Biochemist: How does the starting nanobody sit on its target, a DUF3168 domain-containing protein from Alphaproteobacteria?

Starting design: QVQLQESGGGLVQAGGSLRLSCAASGSVSSIAVMGWYRQAPGKEREFVAAIPDNGFLDYRDSVKGRFTISRDNAKNTVYLQMNSLKPEDTAVYYCAALVARGERFVQYWGQGTQVTVSS

Target: MSAELAFQAGLLGHLSASPSVQGVFGHPARLFDRAPGGIAYPFVSLGRGESESADGDGVDLIEHRLTLHVWGRRDDADSVKTGIGALRKALRAGVPELDGAWRCVTCHVVYADVFSASDSRLLHALVRVRALIEAG

This is the structural model for those sequences.
Amino acid sequence: MSAELAFQAGLLGHLSASPSVQGVFGHPARLFDRAPGGIAYPFVSLGRGESESADGDGVDLIEHRLTLHVWGRRDDADSVKTGIGALRKALRAGVPELDGAWRCVTCHVVYADVFSASDSRLLHALVRVRALIEAG
Amino acid sequence: QVQLQESGGGLVQAGGSLRLSCAASGSVSSIAVMGWYRQAPGKEREFVAAIPDNGFLDYRDSVKGRFTISRDNAKNTVYLQMNSLKPEDTAVYYCAALVARGERFVQYWGQGTQVTVSS
Repeated sequence: MSAELAFQAGLLGHLSASPSVQGVFGHPARLFDRAPGGIAYPFVSLGRGESESADGDGVDLIEHRLTLHVWGRRDDADSVKTGIGALRKALRAGVPELDGAWRCVTCHVVYADVFSASDSRLLHALVRVRALIEAG
Repeated sequence: QVQLQESGGGLVQAGGSLRLSCAASGSVSSIAVMGWYRQAPGKEREFVAAIPDNGFLDYRDSVKGRFTISRDNAKNTVYLQMNSLKPEDTAVYYCAALVARGERFVQYWGQGTQVTVSS
């Protein structure tokens, strides 16, 4: 299993287990790799990630950045902001546990903002997560 | 740097159809969202449709059901199929890309393509 796949699965599991995430995104939490049709708002879907080796002699670290898409209804604008807060809180509580030989050393939200146009029915936030991943 | 090039605009009768294309080049692997905006003379640029990298589609209410956005990731190209066109759809249509740059996002714009819908 690649570091990226292990991280995505671990991240979804970590966030889904968070009571703060459940409070906003439901139970079971509406967090998806690819959102199904007809899903209720708010929800989170995974976007693209980028990986690169972290510079450091003798240390096998991978820096991974991942985009999360947070979707909510415009008439419920607080849900998206509260959702961003819940994601931050879940990652401050601990790092995701990863499968295989991978270990997540750090994992943080490093950026979040709302990018939806005023004439859309939806609010769309982009959340950037940065992780350092070590081969075990 | 990302560069965006629109094509497919033109003059069409009301009720007709057009298909717009937007080809992205440059640092395309970091594009998080691509989409379409439009600007009619004397009006502010307005959102039309967006397709994030996860494939969930967003549309302006007035075009939902008439316009379809799609993406070919292999070609880094986004399409806007516009059906049942109305005179109020007349505008310059701009492709837009929201690109991850380190820990932030930067928006890039194409130069626009004219769509004119006559009665």

Structural biologist: Its CDR loops lie across the target's strands, while its framework meets a target loop. All structures and outcomes here are computed, with binding judged from modelled interfaces rather than measured. Numbering is sequential along each chain, and each trial is compared with the template, the best design so far.

Biochemist: What does E to D at position 103, in CDR3, do?

Structural biologist: Predicted affinity rises sharply, and this becomes the template. Both acids touch target V110, but aspartate adds a salt bridge to target R65. The shorter side chain probably places its charge better.

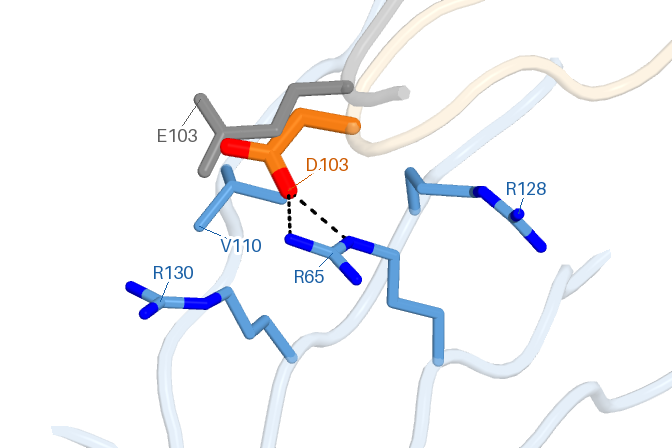
E to D at 103 near target R65 and V110, with the old side chain gray, the new one orange and target residues blue. Throughout, dashed lines are the polar contacts of just the one model drawn; the text goes by what most predictions agree on, which may be fewer bonds.

Biochemist: And S to R at position 29, in CDR1, with P to T at position 52, in CDR2?

Structural biologist: Predicted binding is improved, so both carry forward. Position 29 loses its backbone hydrogen bond to target R48 and has no stable partner, but binder S30 gains a hydrogen bond to target E50. Position 52 shifts from target W71 to H69. Neither edit can be credited alone.

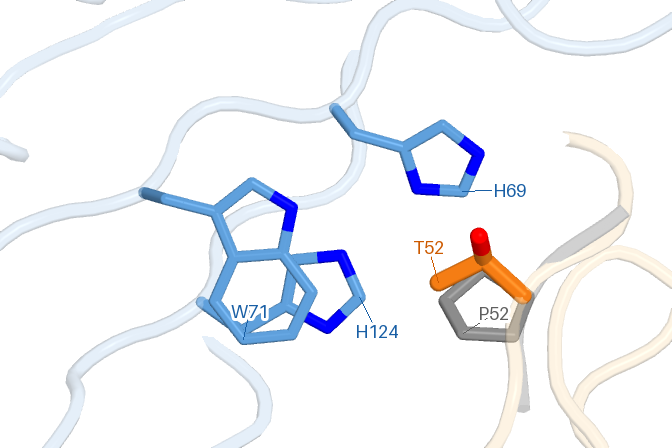
P to T at 52, with target H69, W71 and H124.

Biochemist: What about V to Y at position 33, R to E at position 104 and F to I at position 105?

Structural biologist: The trio ranks better and joins the template. In CDR1, position 33 trades target L126 for H124. In CDR3, position 104 still rests against target Y111. Isoleucine keeps target Y111, L126 and R128, exchanges T67 for F115, and adds a backbone hydrogen bond to Y111. Elsewhere, binder D58 gains a salt bridge to target R121.

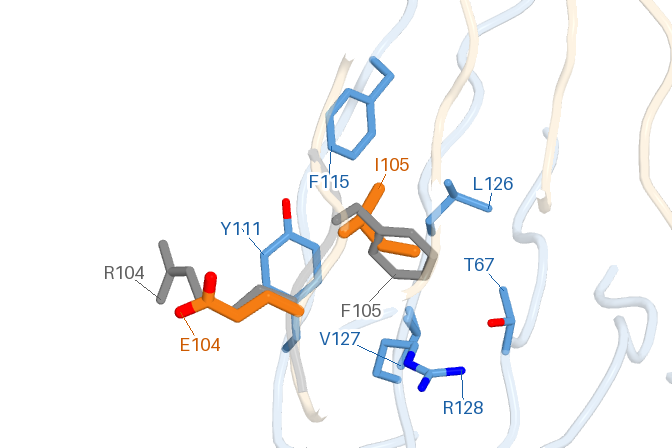
F to I at 105 and R to E at 104, with target Y111, F115, L126 and R128.

Biochemist: How does N to K at position 54 fare with I to T at position 105?

Structural biologist: It ranks far worse, and no reliable binding arrangement emerges. In the template, N54 in CDR2 hydrogen-bonds to target S45 and the L46 backbone. Lysine may be too long for that role, and threonine too polar to replace isoleucine, but the trial cannot separate them.

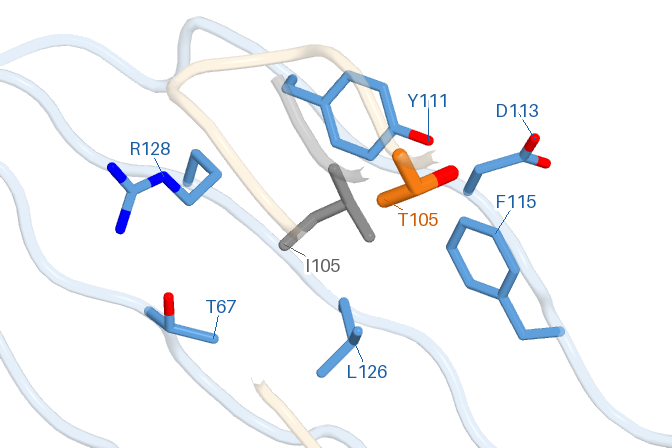
I to T at 105, overlaid on the template's pose near target Y111, F115 and L126.

Biochemist: What follows from G to S at position 102, in CDR3?

Structural biologist: Predicted affinity falls steeply. The backbone hydrogen bond to target R128 survives, but binder D103 and D58 lose the salt bridges they make in the template, to target R130 and R121 respectively. Glycine may permit a loop shape that serine strains.

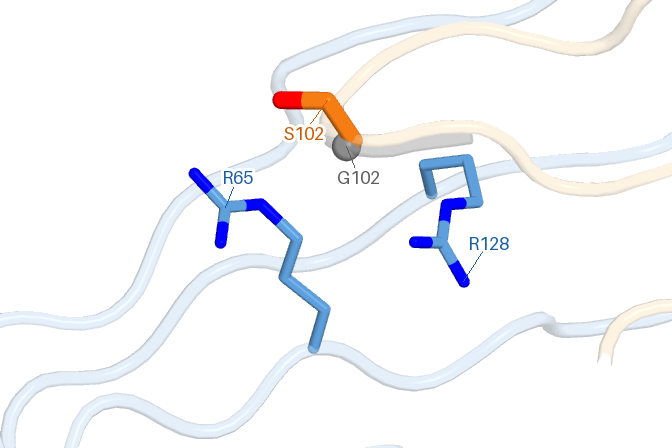
G to S at 102, beside target R65 and R128.

Biochemist: And D to Q at position 103?

Structural biologist: Predicted binding is reduced. Glutamine still touches target V110 but, being neutral, gives up the salt bridges to target R65 and R130.

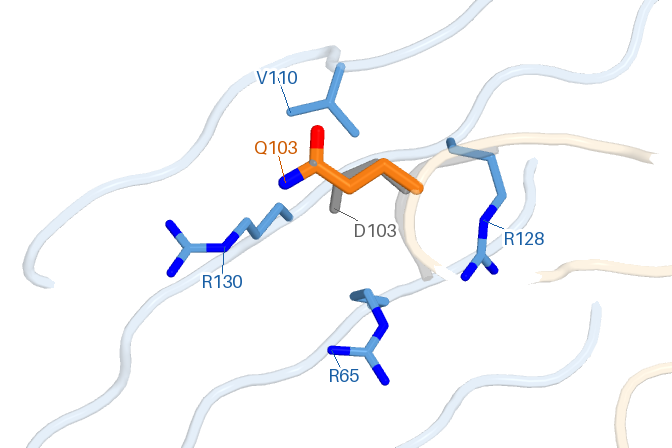
D to Q at 103, with target R65, V110 and R130.

Biochemist: What of R to W at position 29, A to N at position 100 and I to Y at position 105?

Structural biologist: Together they are predicted to diminish binding greatly, leaving the nanobody's placement uncertain. In the template, binder R29 only grazes target R48, while A100 and I105 in CDR3 both lie against target R128. Larger residues might crowd that spot, though any of the edits could be responsible.

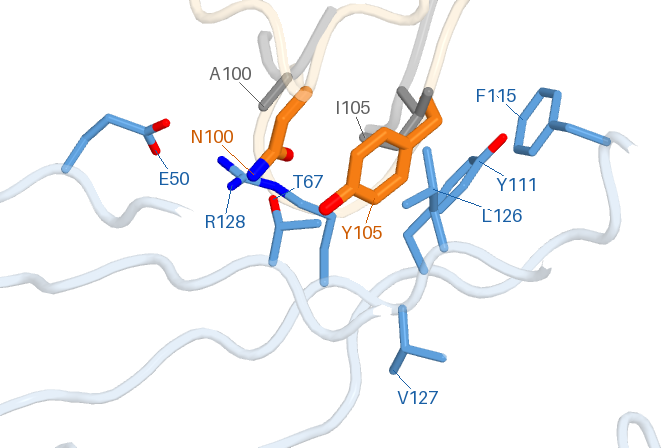
I to Y at 105 and A to N at 100, overlaid on the template's pose near target Y111, F115 and R128.

Biochemist: How about L to F at position 98, G to S at position 102 and D to N at position 103?

Structural biologist: Predicted affinity is far lower, with no dependable model of the complex. The serine is already costly alone. Asparagine also removes the charge facing target R65 and R130, and phenylalanine adds bulk where leucine meets target F115 and L126.

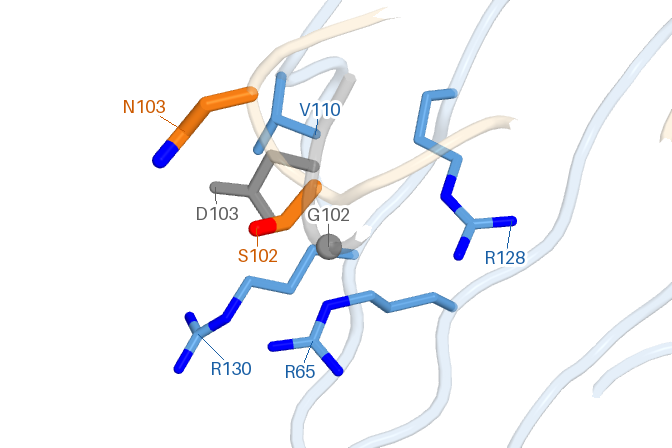
D to N at 103 and G to S at 102, with target R65, R128 and R130.

Biochemist: What happens with F to N at position 56, in CDR2?

Structural biologist: Predicted binding is greatly reduced. Phenylalanine nestles among target F43, W71 and L122. Asparagine hydrogen-bonds to target S45 and W71 but lets go of F43 and L122. The new bonds apparently cannot repay the lost hydrophobic packing.

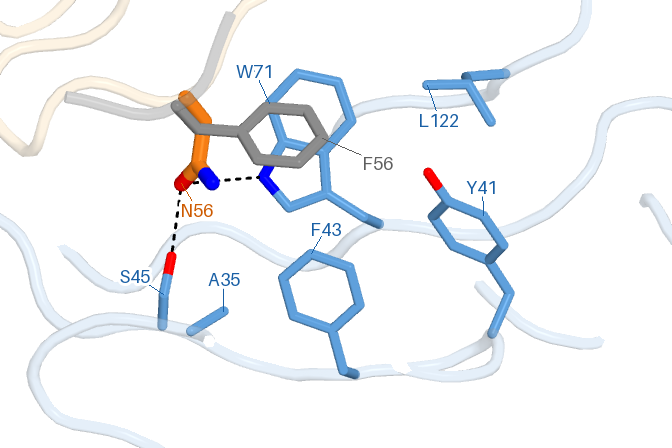
F to N at 56, among target F43, S45, W71 and L122.

Biochemist: And Y to P at position 33?

Structural biologist: That ranks far worse. Proline touches target L126 instead of H124, and binder D58 loses its hold on target R121 and L122. The missing aromatic ring or proline's constrained backbone could alter how the nanobody sits.

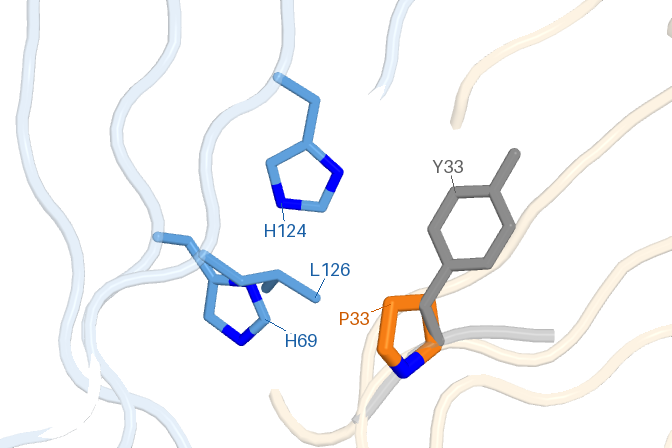
Y to P at 33, with target H69, H124 and L126.

Biochemist: What does I to F at position 105 do by itself?

Structural biologist: Predicted affinity falls a long way. Restoring the starting residue regains target T67 but loses F115 and the backbone hydrogen bond to Y111. This trial isolates isoleucine's advantage in the template, perhaps because its compact, branched shape lets the backbone approach.

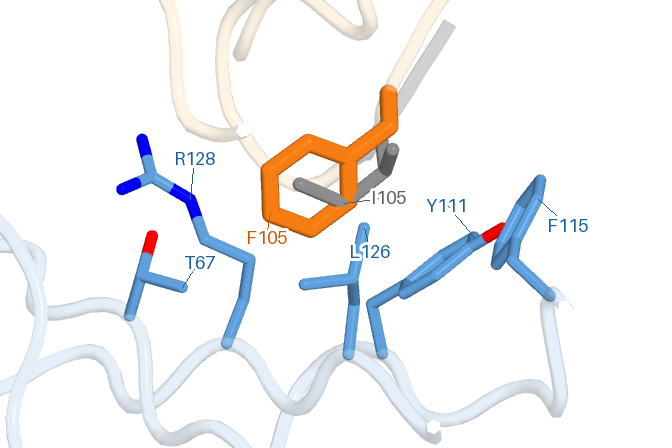
I to F at 105, with target T67, Y111 and F115.

Biochemist: What about D to G at position 53, in CDR2?

Structural biologist: It is predicted to diminish binding severely, and the modelled placement becomes unreliable. Aspartate lies against target G47 and R48, hydrogen-bonding to H69 and the R48 backbone. Glycine removes that likely anchor and may loosen the loop.

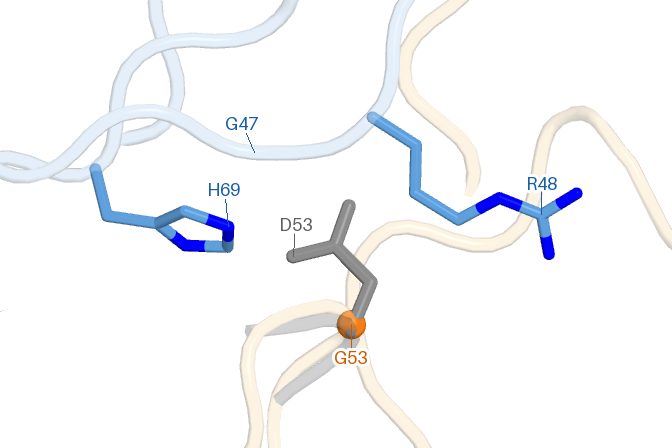
D to G at 53, overlaid on the template's pose beside target G47, R48 and H69.

Biochemist: And D to E at position 103?

Structural biologist: Predicted affinity is lower. Glutamate keeps target V110 and the salt bridge to R130, but loses the one to R65. With the charge unchanged, side-chain length seems to matter too.

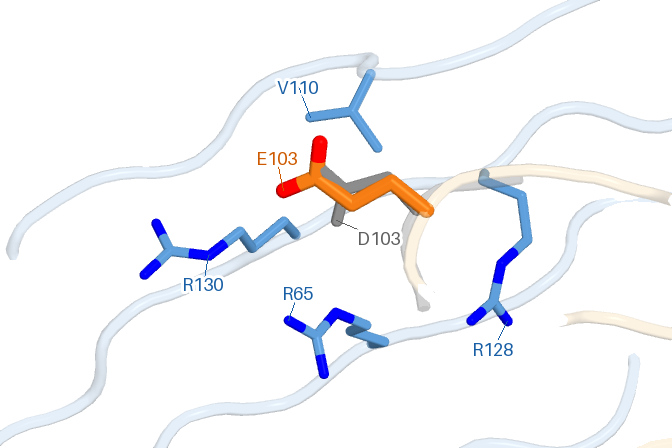
D to E at 103, with target R65, V110 and R130.

Biochemist: How does F to L at position 56 do alongside L to V at position 98?

Structural biologist: The pair ranks far worse. Leucine at 56 keeps target F43 and W71 but loses L122, while valine at 98 loses target F115 and only brushes L126. Both remain hydrophobic, so lost reach at either position is a plausible cause.

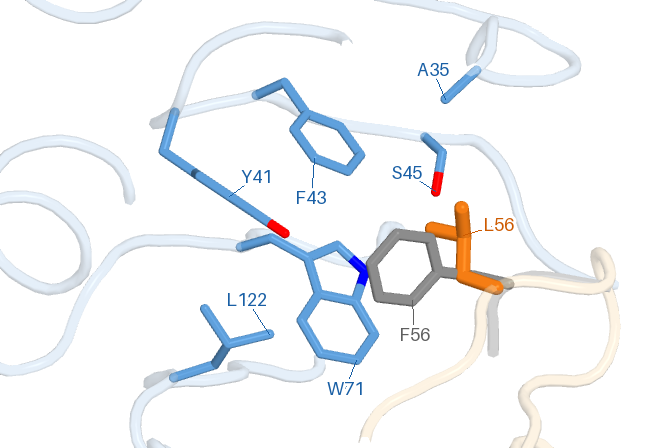
F to L at 56, with target F43, W71 and L122.

Biochemist: What comes of D to T at position 53, Y to F at position 59 and D to Y at position 103?

Structural biologist: Predicted binding is much reduced, and the complex is too uncertain to read new contacts from. The edits remove the aspartate bonded to target R48 and H69 and the one paired with target R65 and R130. Those losses seem likelier causes than changing binder Y59, in CDR2, which hardly reaches target R121.

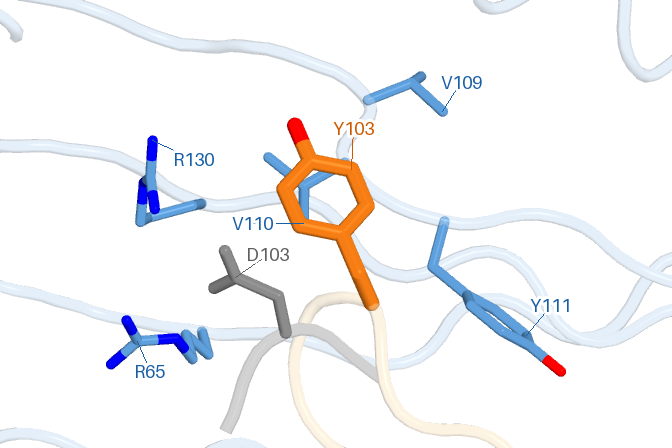
D to Y at 103, overlaid on the template's pose near target R65, V110 and R130.

Biochemist: And L to F at position 98 alone?

Structural biologist: Predicted affinity is far lower. Phenylalanine touches target F115 and L126 just as leucine does, so the local contacts don't explain it. Farther off, binder D58 loses target R121 and L122, suggesting that the extra bulk may shift the nanobody.

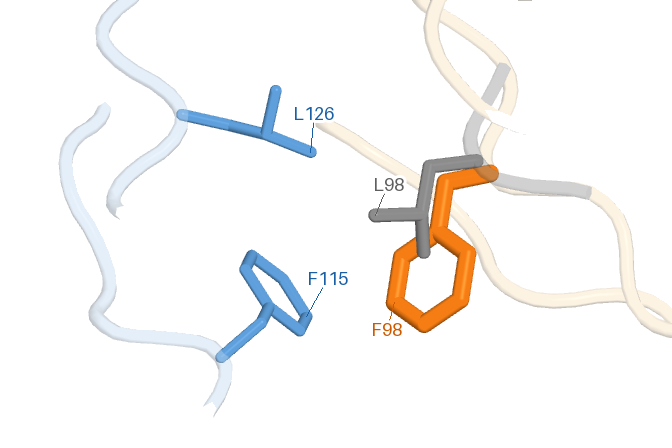
L to F at 98, against target F115 and L126.

Biochemist: Which design ranks best overall?

Structural biologist: The template from the third trial, carrying R29, Y33, T52, D103, E104 and I105. It ranks far better than the start, and its interface is predicted with confidence.

Its sequence: QVQLQESGGGLVQAGGSLRLSCAASGSVRSIAYMGWYRQAPGKEREFVAAITDNGFLDYRDSVKGRFTISRDNAKNTVYLQMNSLKPEDTAVYYCAALVARGDEIVQYWGQGTQVTVSS

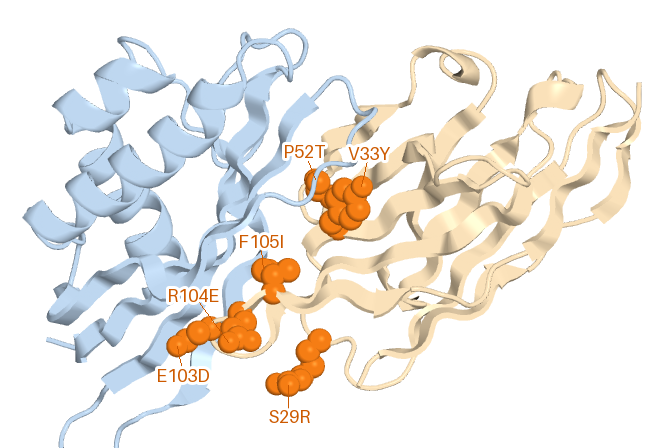
The whole final complex, with the target pale blue, the binder pale orange and side chains that differ from the start as orange spheres.

Biochemist: So what does this target want from a binder?

Structural biologist: The predictions favor well-placed acids beside closely fitted hydrophobic residues. In CDR3, that means aspartate at 103 for target R65 and R130, glycine at 102, and leucine at 98 and isoleucine at 105 against target F115 and L126. In CDR2, they favor phenylalanine at 56 for target F43, W71 and L122, and hydrogen bonding from aspartate at 53 and, less certainly, asparagine at 54. In CDR1, tyrosine at 33 reaches target H124.

They argue against neutralizing or lengthening the acid at 103, and against serine at 102, glycine at 53, proline at 33 or a small polar residue at 56. Bulk has to suit the spot: phenylalanine is favored at 56, yet predicted to diminish binding at 98 and 105.